An arginine near the end of a helix stands out on this face of aspartate kinase from an unclassified Acidobacteriota bacterium. Its long, charged side chain borders a strip of small nonpolar residues, and that strip is where a 94-residue minibinder sits. Nothing here has been to the bench: all structures and effects on binding are computed.

The target sequence: MAAPTRHLELSLLPEHFAISRLAGDSPIPQWATKGPFFSVTRTGDELSVVTELSLVPAGVHSQPGWRVLKVQGPFVLSEVGVLAALAKPLAEARISLFAVSTFDTDYLLVVSETLPVALAALERAGHTIHRSKAE

The starting binder: GKSLAQIFKELMDKAYAKVKSGKLSLEQAMKQFAKDLPKEASGLSKSNQRMARYSAPGVLNVADQLPGKGDSEENIKEMFDFMQRLLDAIRDMQ

Here is the predicted structure of the unmutated complex.
Amino acid sequence: MAAPTRHLELSLLPEHFAISRLAGDSPIPQWATKGPFFSVTRTGDELSVVTELSLVPAGVHSQPGWRVLKVQGPFVLSEVGVLAALAKPLAEARISLFAVSTFDTDYLLVVSETLPVALAALERAGHTIHRSKAE
Amino acid sequence: GKSLAQIFKELMDKAYAKVKSGKLSLEQAMKQFAKDLPKEASGLSKSNQRMARYSAPGVLNVADQLPGKGDSEENIKEMFDFMQRLLDAIRDMQ
């Protein structure tokens, strides 16, 4: 009976990521901008960095163990409902997410141990997840 | 030792059998599954123990969202389809 949700295609990135916190006035370190996917956001309070886990130096305040789902786009910036269509089933499954929006699309980060539940919840909601299998 | 996927599968099959035989309601079977999975996983790696601990509430959340109050064939199918998707995802990560 629920209205059909929008069907989205996502890709699971093969790498493992960390989210690191640096002081808001820190220079952006060289390791923060390496690899095919990274995100750096500066505010007055922090420099927030998403990078491949292997790039993070010892001693950095970071939370490892994140996996990234890329939403297949591109979408125009006026498009509505894309993130909501993904966030709602994850919230119903009580999965915490960290979202990074880009010009073309969204990237959703979930803790690696929640990935099975996240994938099952998204598939139950009608979305498709493309994965590279080691097989 | 048994992998997390093997433990999950065994508990899922037991739950299904108990629901189909009428020994437990769907709600009762999912509560038992959610209790047993982290217990049975306690000897595995810390990562797999955490995965079990996240998977158990995921099962209960879906059970709570099923329409109506009975153990309709549709509810049983939807519940166990979800559990199969969860198992498949666990297998892919093993």
């Amino acid at each position: 009976m629920a209205a059909p949700t929008r069907h989205l295609e996502l890709s699971l990135l093969p790498e493992h990521f960390a989210i690191s916190r640096l002081a808001g006035d820190s220079p952006i370190p060289q390791w923060a901008t390496k690899g095919p996917f990274f995100s750096v956001t500066r505010t007055g309070d922090e420099l927030s960095v998403v990078t491949e886990l292997s790039l993070v130096p010892a001693g950095v305040h970071s939370q490892p163990g994140w996996r990234v789902l890329k939403v297949q786009g591109p979408f125009v910036l006026s498009e509505v409902g894309v993130l909501a269509a993904l966030a709602k089933p994850l919230a119903e499954a009580r999965i915490s997410l960290f979202a990074v929006s880009t010009f073309d699309t969204d990237y959703l980060l979930v803790v690696s141990e929640t990935l099975p539940v996240a994938l099952a919840a998204l598939e139950r909601a009608g979305h498709t997840i493309h994965r590279s299998k080691a097989e | 030792g048994k992998s997390l996927a093997q433990i999950f599968k065994e508990l899922m099959d037991k739950a299904y059998a108990k629901v189909k035989s009428g020994k437990l309601s769907l709600e009762q079977a999912m509560k038992q599954f959610a209790k047993d999975l982290p217990k049975e996983a306690s000897g595995l790696s810390k990562s797999n123990q955490r995965m079990a601990r996240y998977s158990a509430p995921g099962v209960l959340n879906v059970a709570d969202q099923l329409p109506g109050k009975g153990d309709s064939e549709e509810n049983i199918k939807e519940m166990f389809d979800f559990m199969q998707r969860l198992l498949d995802a666990i297998r892919d990560m093993q």

That arginine is the target's R124, and the strip includes P116, V117 and A120. The binder covers the site with its third and fourth helices. Each mutant is built from the running best and compared with it, beginning with the starting design. Edited positions always belong to the binder.

First up is L to P at position 86 with D to N at position 92, and the predicted call is much weaker binding. In helix 4, L86 rests on the target's P116 and V117, while D92 forms a salt bridge with the target's R131. The mutant cannot be placed reliably. Proline lacks the backbone hydrogen a helix needs, making it the likelier culprit, though the two edits are not separated.

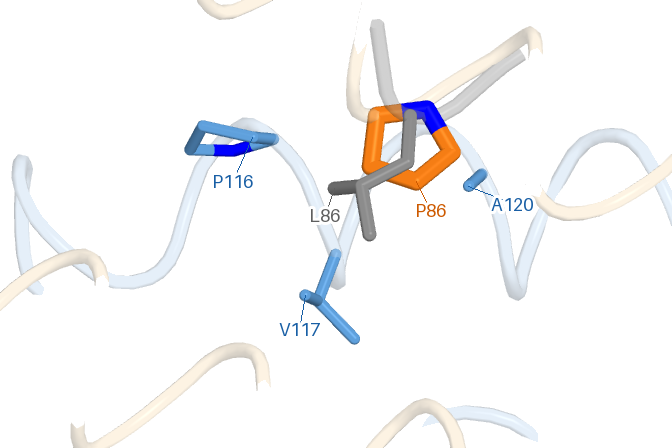
L to P at position 86, with the old side chain in gray, the new one in orange and target residues P116, V117 and A120 in blue. Only one of the repeated predictions is pictured each time, with dashes for its possible hydrogen bonds; the description keeps to bonds found in a majority of the models.

Here L to F at position 37 plus R to L at position 85 sharply lowers predicted binding. L37, in helix 2, has no lasting contact with the target, whereas R85, in helix 4, lies against the target's A120 and E123. No dependable bound structure emerges, so there are no new contacts to explain the drop.

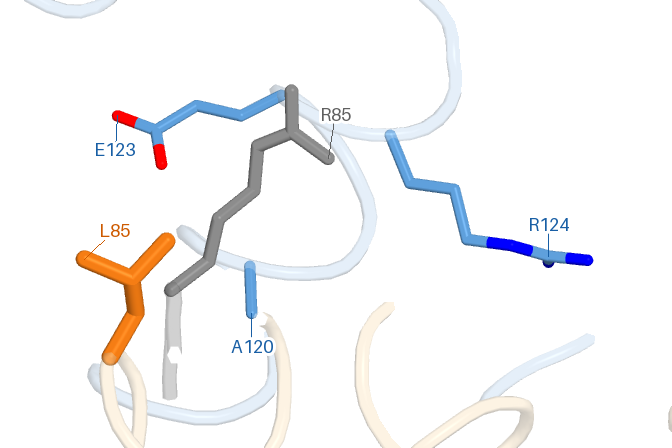
R to L at position 85, with the mutant laid onto the earlier design's pose beside target residues A120, E123 and R124.

The next mutant pairs M to I at position 51 with R to L at position 85, and its modelled binding is stronger than that of the running best. In helix 3, position 51 shifts from the target's P116 to E113, which loses its hydrogen bond with binder S47. L85 keeps the contacts with target A120 and E123 and adds R124. Leucine plausibly suits the carbon-rich parts of these side chains while removing a positive charge near R124, but either edit could be contributing. Both are carried forward.

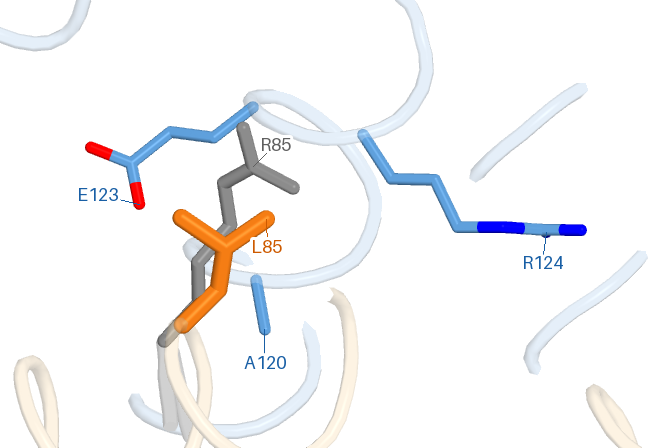
R to L at position 85, beside target residues A120, E123 and R124.

With Q to H at position 65 and F to M at position 82, predicted affinity falls steeply. Q65, in helix 3, hydrogen-bonds to the backbone of target E92, and F82, in helix 4, covers target A120 and R124. The mutant finds no convincing position on the target. Losing either the amide's reach or the flat ring could be responsible.

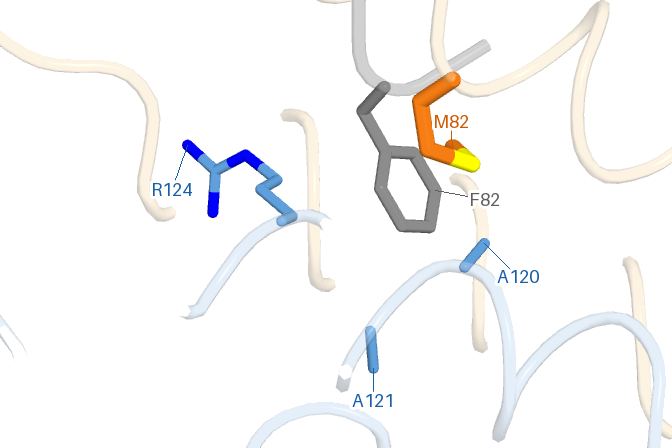
F to M at position 82, near target residues A120, A121 and R124.

For R to Q at position 50 with L to F at position 86, the prediction is greatly reduced binding. Q50, in helix 3, still touches target E113 but cannot form arginine's salt bridge with it. F86 meets the same target residues as leucine does: P116, V117 and A120. The cost may come from the lost charge pair, an oversized ring, or both.

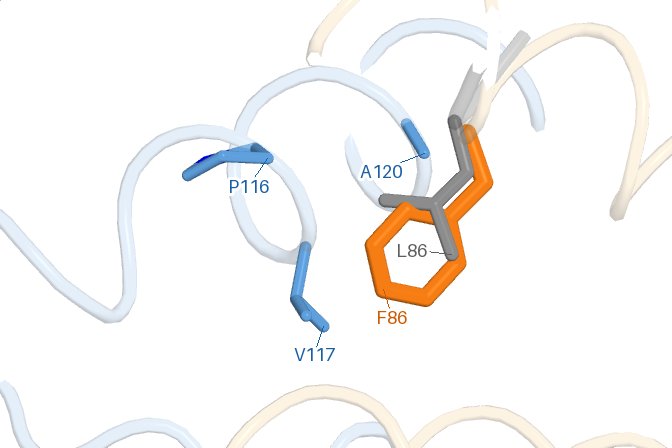
L to F at position 86, against target residues P116, V117 and A120.

Combining L to E at position 85 with L to A at position 86 lowers computed binding. E85 loses contact with target R124 and puts a negative charge close to target E123, where repulsion is likely. The short A86 still reaches the target's P116 but gives up V117 and A120. Either change could weaken the nonpolar center of the interface.

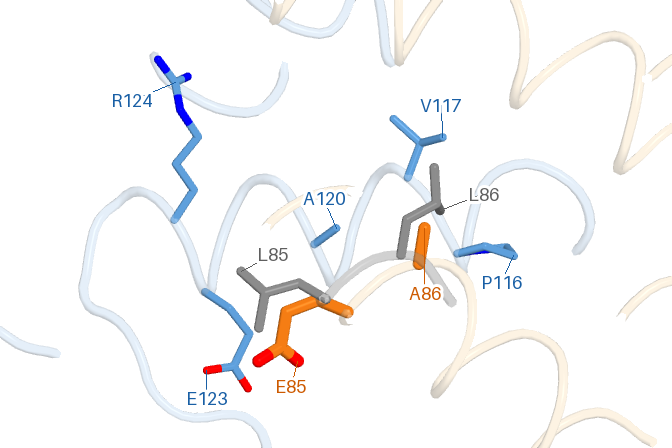
L to E at position 85 and L to A at position 86, with target residues P116, V117, A120, E123 and R124.

The mutant with L to Y at position 66 and L to M at position 85 is predicted to bind far more weakly than the running best. Position 66, in a loop, goes from no stable contact to just grazing target R124, and M85 keeps leucine's partners. Elsewhere, binder N61 gains contact with target A93, but binder E78 loses its salt bridge to R124. That loss may matter, though it cannot be pinned on either edit.

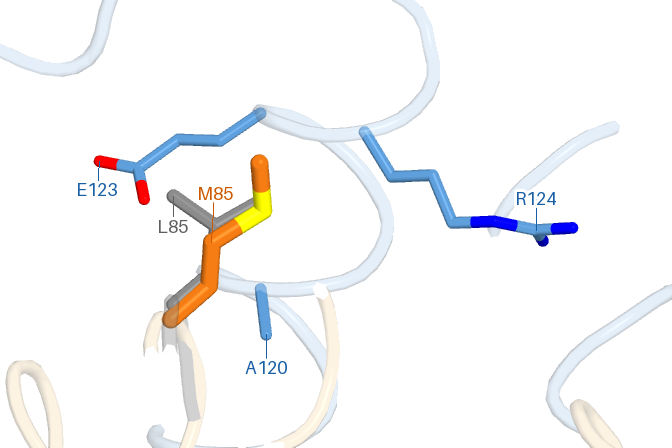
L to M at position 85, beside target residues A120, E123 and R124.

With I to R at position 51, expected affinity falls. Both side chains lean on target E113, and the arginine forms no salt bridge despite the opposite charges. The contacts alone do not explain the decline.

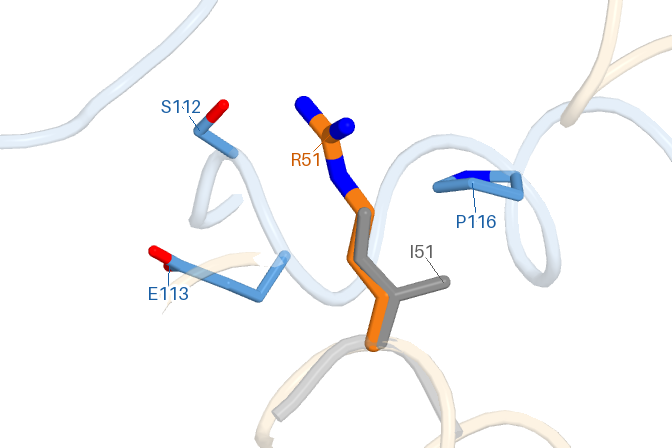
I to R at position 51, near target residues S112, E113 and P116.

Now take F to Y at position 82 with L to R at position 85: the predicted call is much weaker binding. Y82 still covers target A120 and R124, while R85 keeps target A120 and E123 but loses R124. Tyrosine's hydroxyl may be costly to bury, and arginine may be a poor neighbor for another arginine.

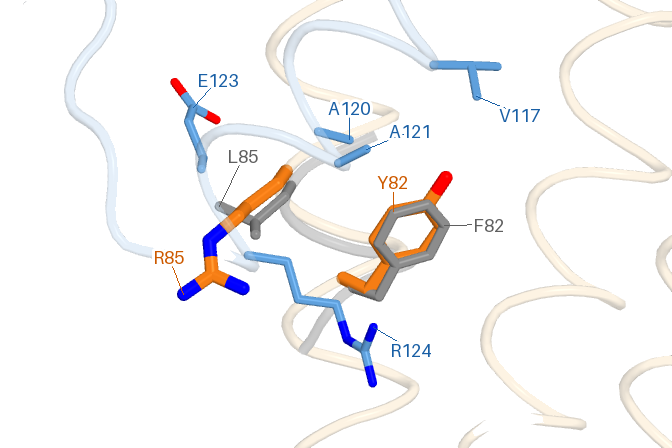
F to Y at position 82 and L to R at position 85, with target residues V117, A120, A121, E123 and R124.

Here V to E at position 62 with L to Q at position 85 lowers modelled binding drastically. V62, in helix 3, and L85 both press against target R124, and the mutant has no trustworthy bound arrangement. Glutamate might look like a natural partner for arginine, but making both positions polar probably strips away useful packing.

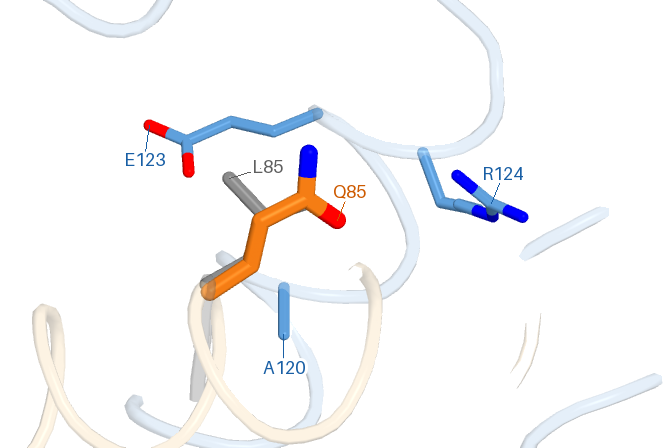
L to Q at position 85, beside target residues A120, E123 and R124.

For the mutant with D to S at position 92, predicted binding is on par with the running best. A hydrogen bond to target R131 replaces the salt bridge, suggesting that a neutral polar partner is enough at this edge of the site. The edit is not kept.

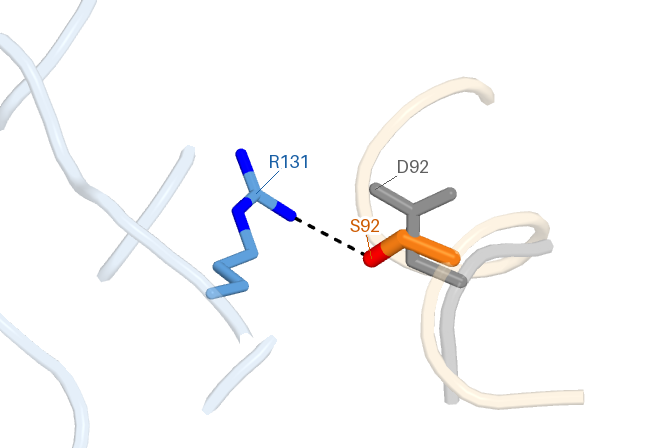
D to S at position 92, next to target residue R131.

With L to K at position 85, computed affinity falls. Lysine keeps target A120 and E123 but loses R124, just as arginine does, and it gains no salt bridge with E123. A branched nonpolar side chain seems to fit this spot better than a long, charged one.

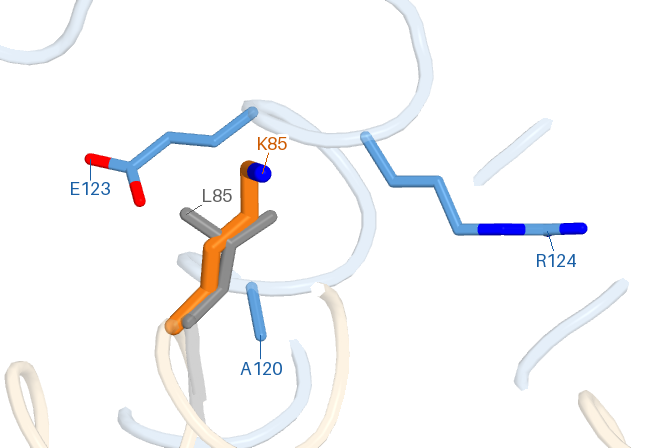
L to K at position 85, beside target residues A120, E123 and R124.

Next comes E to K at position 78, and the prediction is reduced binding. E78, in helix 4, makes a salt bridge with target R124, whereas K78 holds no steady contact. Reversing the charge removes that attraction, which is the likely cost.

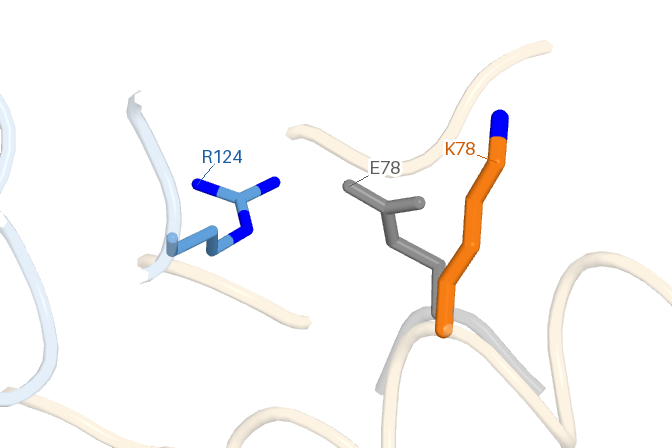
E to K at position 78, near target residue R124.

Changing E to W at position 78 lowers predicted binding. Tryptophan lies against the target's M1 and R124, and binder F82 picks up target A121. However, the salt bridge is gone, binder V62 loses R124, and binder L86 loses target A120. The new bulk apparently does not repay what it displaces.

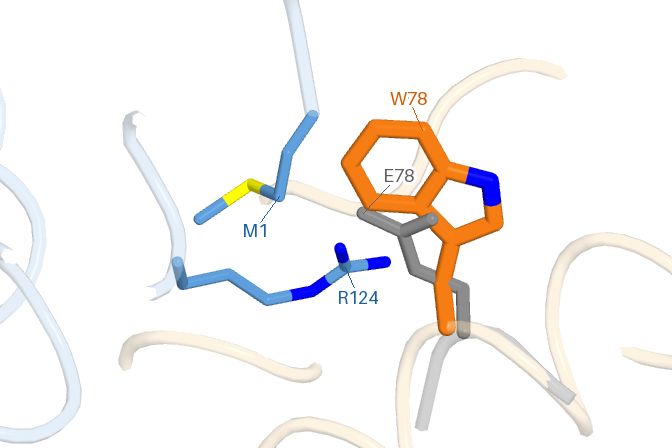
E to W at position 78, with target residues M1 and R124.

The mutant with G to A at position 58 is predicted to bind far more strongly than the running best. Glycine, in helix 3, only brushes target V117, while alanine's methyl group settles against it. The gain comes even though binder N61 loses its hydrogen bond and packing with target R94. Alanine probably fills a small gap, and it may also steady the helix, since it favors that shape more than glycine does. This mutant becomes the running best.

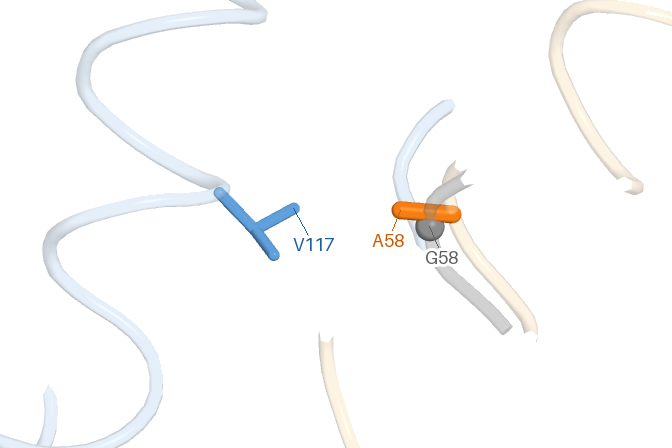
G to A at position 58, against target residue V117.

With L to F at position 37, modelled affinity stays about where it is. Neither side chain makes a lasting contact with the target from helix 2, which fits the lack of effect. The running best keeps leucine.

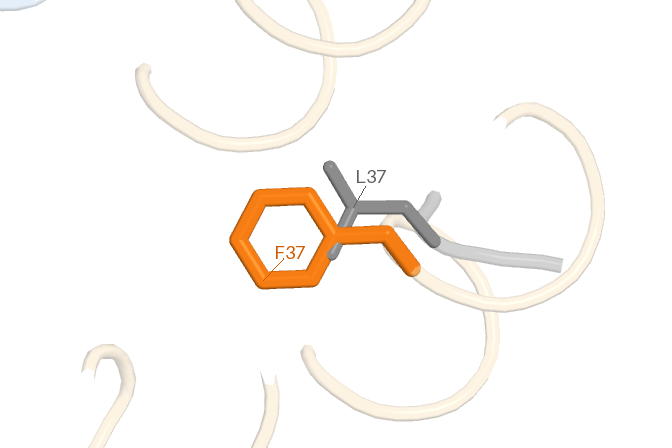
L to F at position 37, with no target residue close enough to be drawn.

Consider A to V at position 58 with L to N at position 85: the predicted call is a large loss of binding. V58 keeps target V117 and also reaches target A93, but N85 only skims target A120 and E123 and loses R124. Thinner packing at position 85 is a plausible cause. Valine could also be too bulky, which this pair cannot settle.

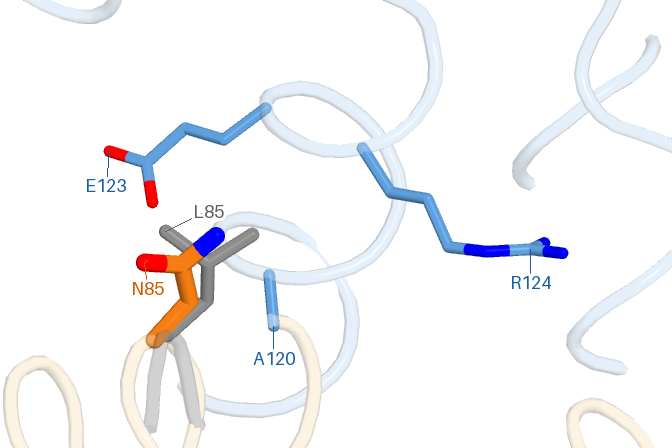
L to N at position 85, beside target residues A120, E123 and R124.

Here I to M at position 51 keeps predicted binding roughly steady, and isoleucine stays. The restored methionine touches target P116 as well as E113, to no clear benefit. This suggests that L85 supplies most of the gain seen when it arrives alongside I51, although the poor showing of L85 with F37 remains unexplained.

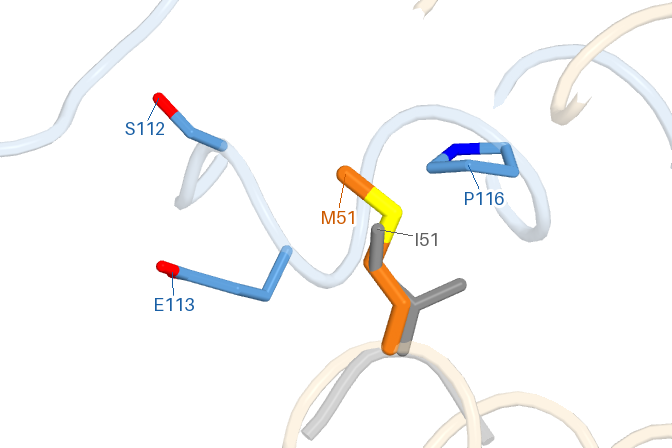
I to M at position 51, near target residues S112, E113 and P116.

The best design overall carries M to I at position 51, G to A at position 58 and R to L at position 85. Its interface is modelled with confidence, and it is predicted to bind far better than the starting design.

Its sequence: GKSLAQIFKELMDKAYAKVKSGKLSLEQAMKQFAKDLPKEASGLSKSNQRIARYSAPAVLNVADQLPGKGDSEENIKEMFDFMQLLLDAIRDMQ

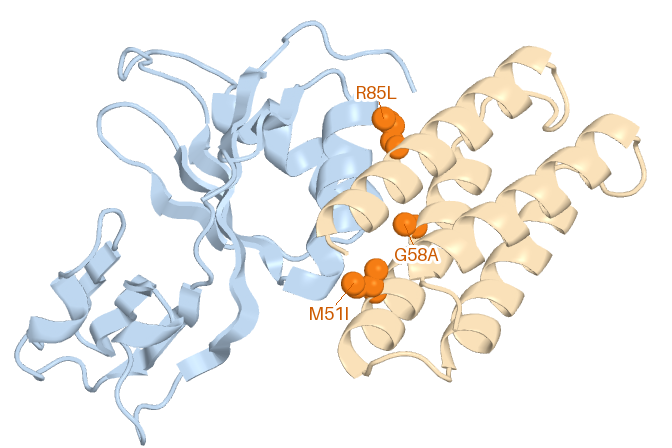
The whole final complex, with the target in pale blue, the binder in pale orange and the side chains that differ from the start as orange spheres.

What the predictions favor on this target is a close, nonpolar fit along its exposed helix. The clearest preferences are alanine at binder position 58, against target V117, and leucine at position 85, spanning target A120, E123 and R124. The binder's V62, F82 and L86 look worth keeping, though they are only ever changed alongside another edit. Its Y54, A89, I90 and M93 extend the packing and remain untested.

Around that center, the predictions favor matched polar partners: glutamate at position 78 for target R124, probably arginine at position 50 for target E113, and either aspartate or serine at position 92 for target R131. Binder Q65 also hydrogen-bonds to R124 in the final design, and position 51 accepts isoleucine or methionine more readily than arginine. The changes to avoid are charged or polar side chains at position 85, giving up the salt bridge at position 78 and, on the evidence of paired edits, proline or a big change in size at position 86.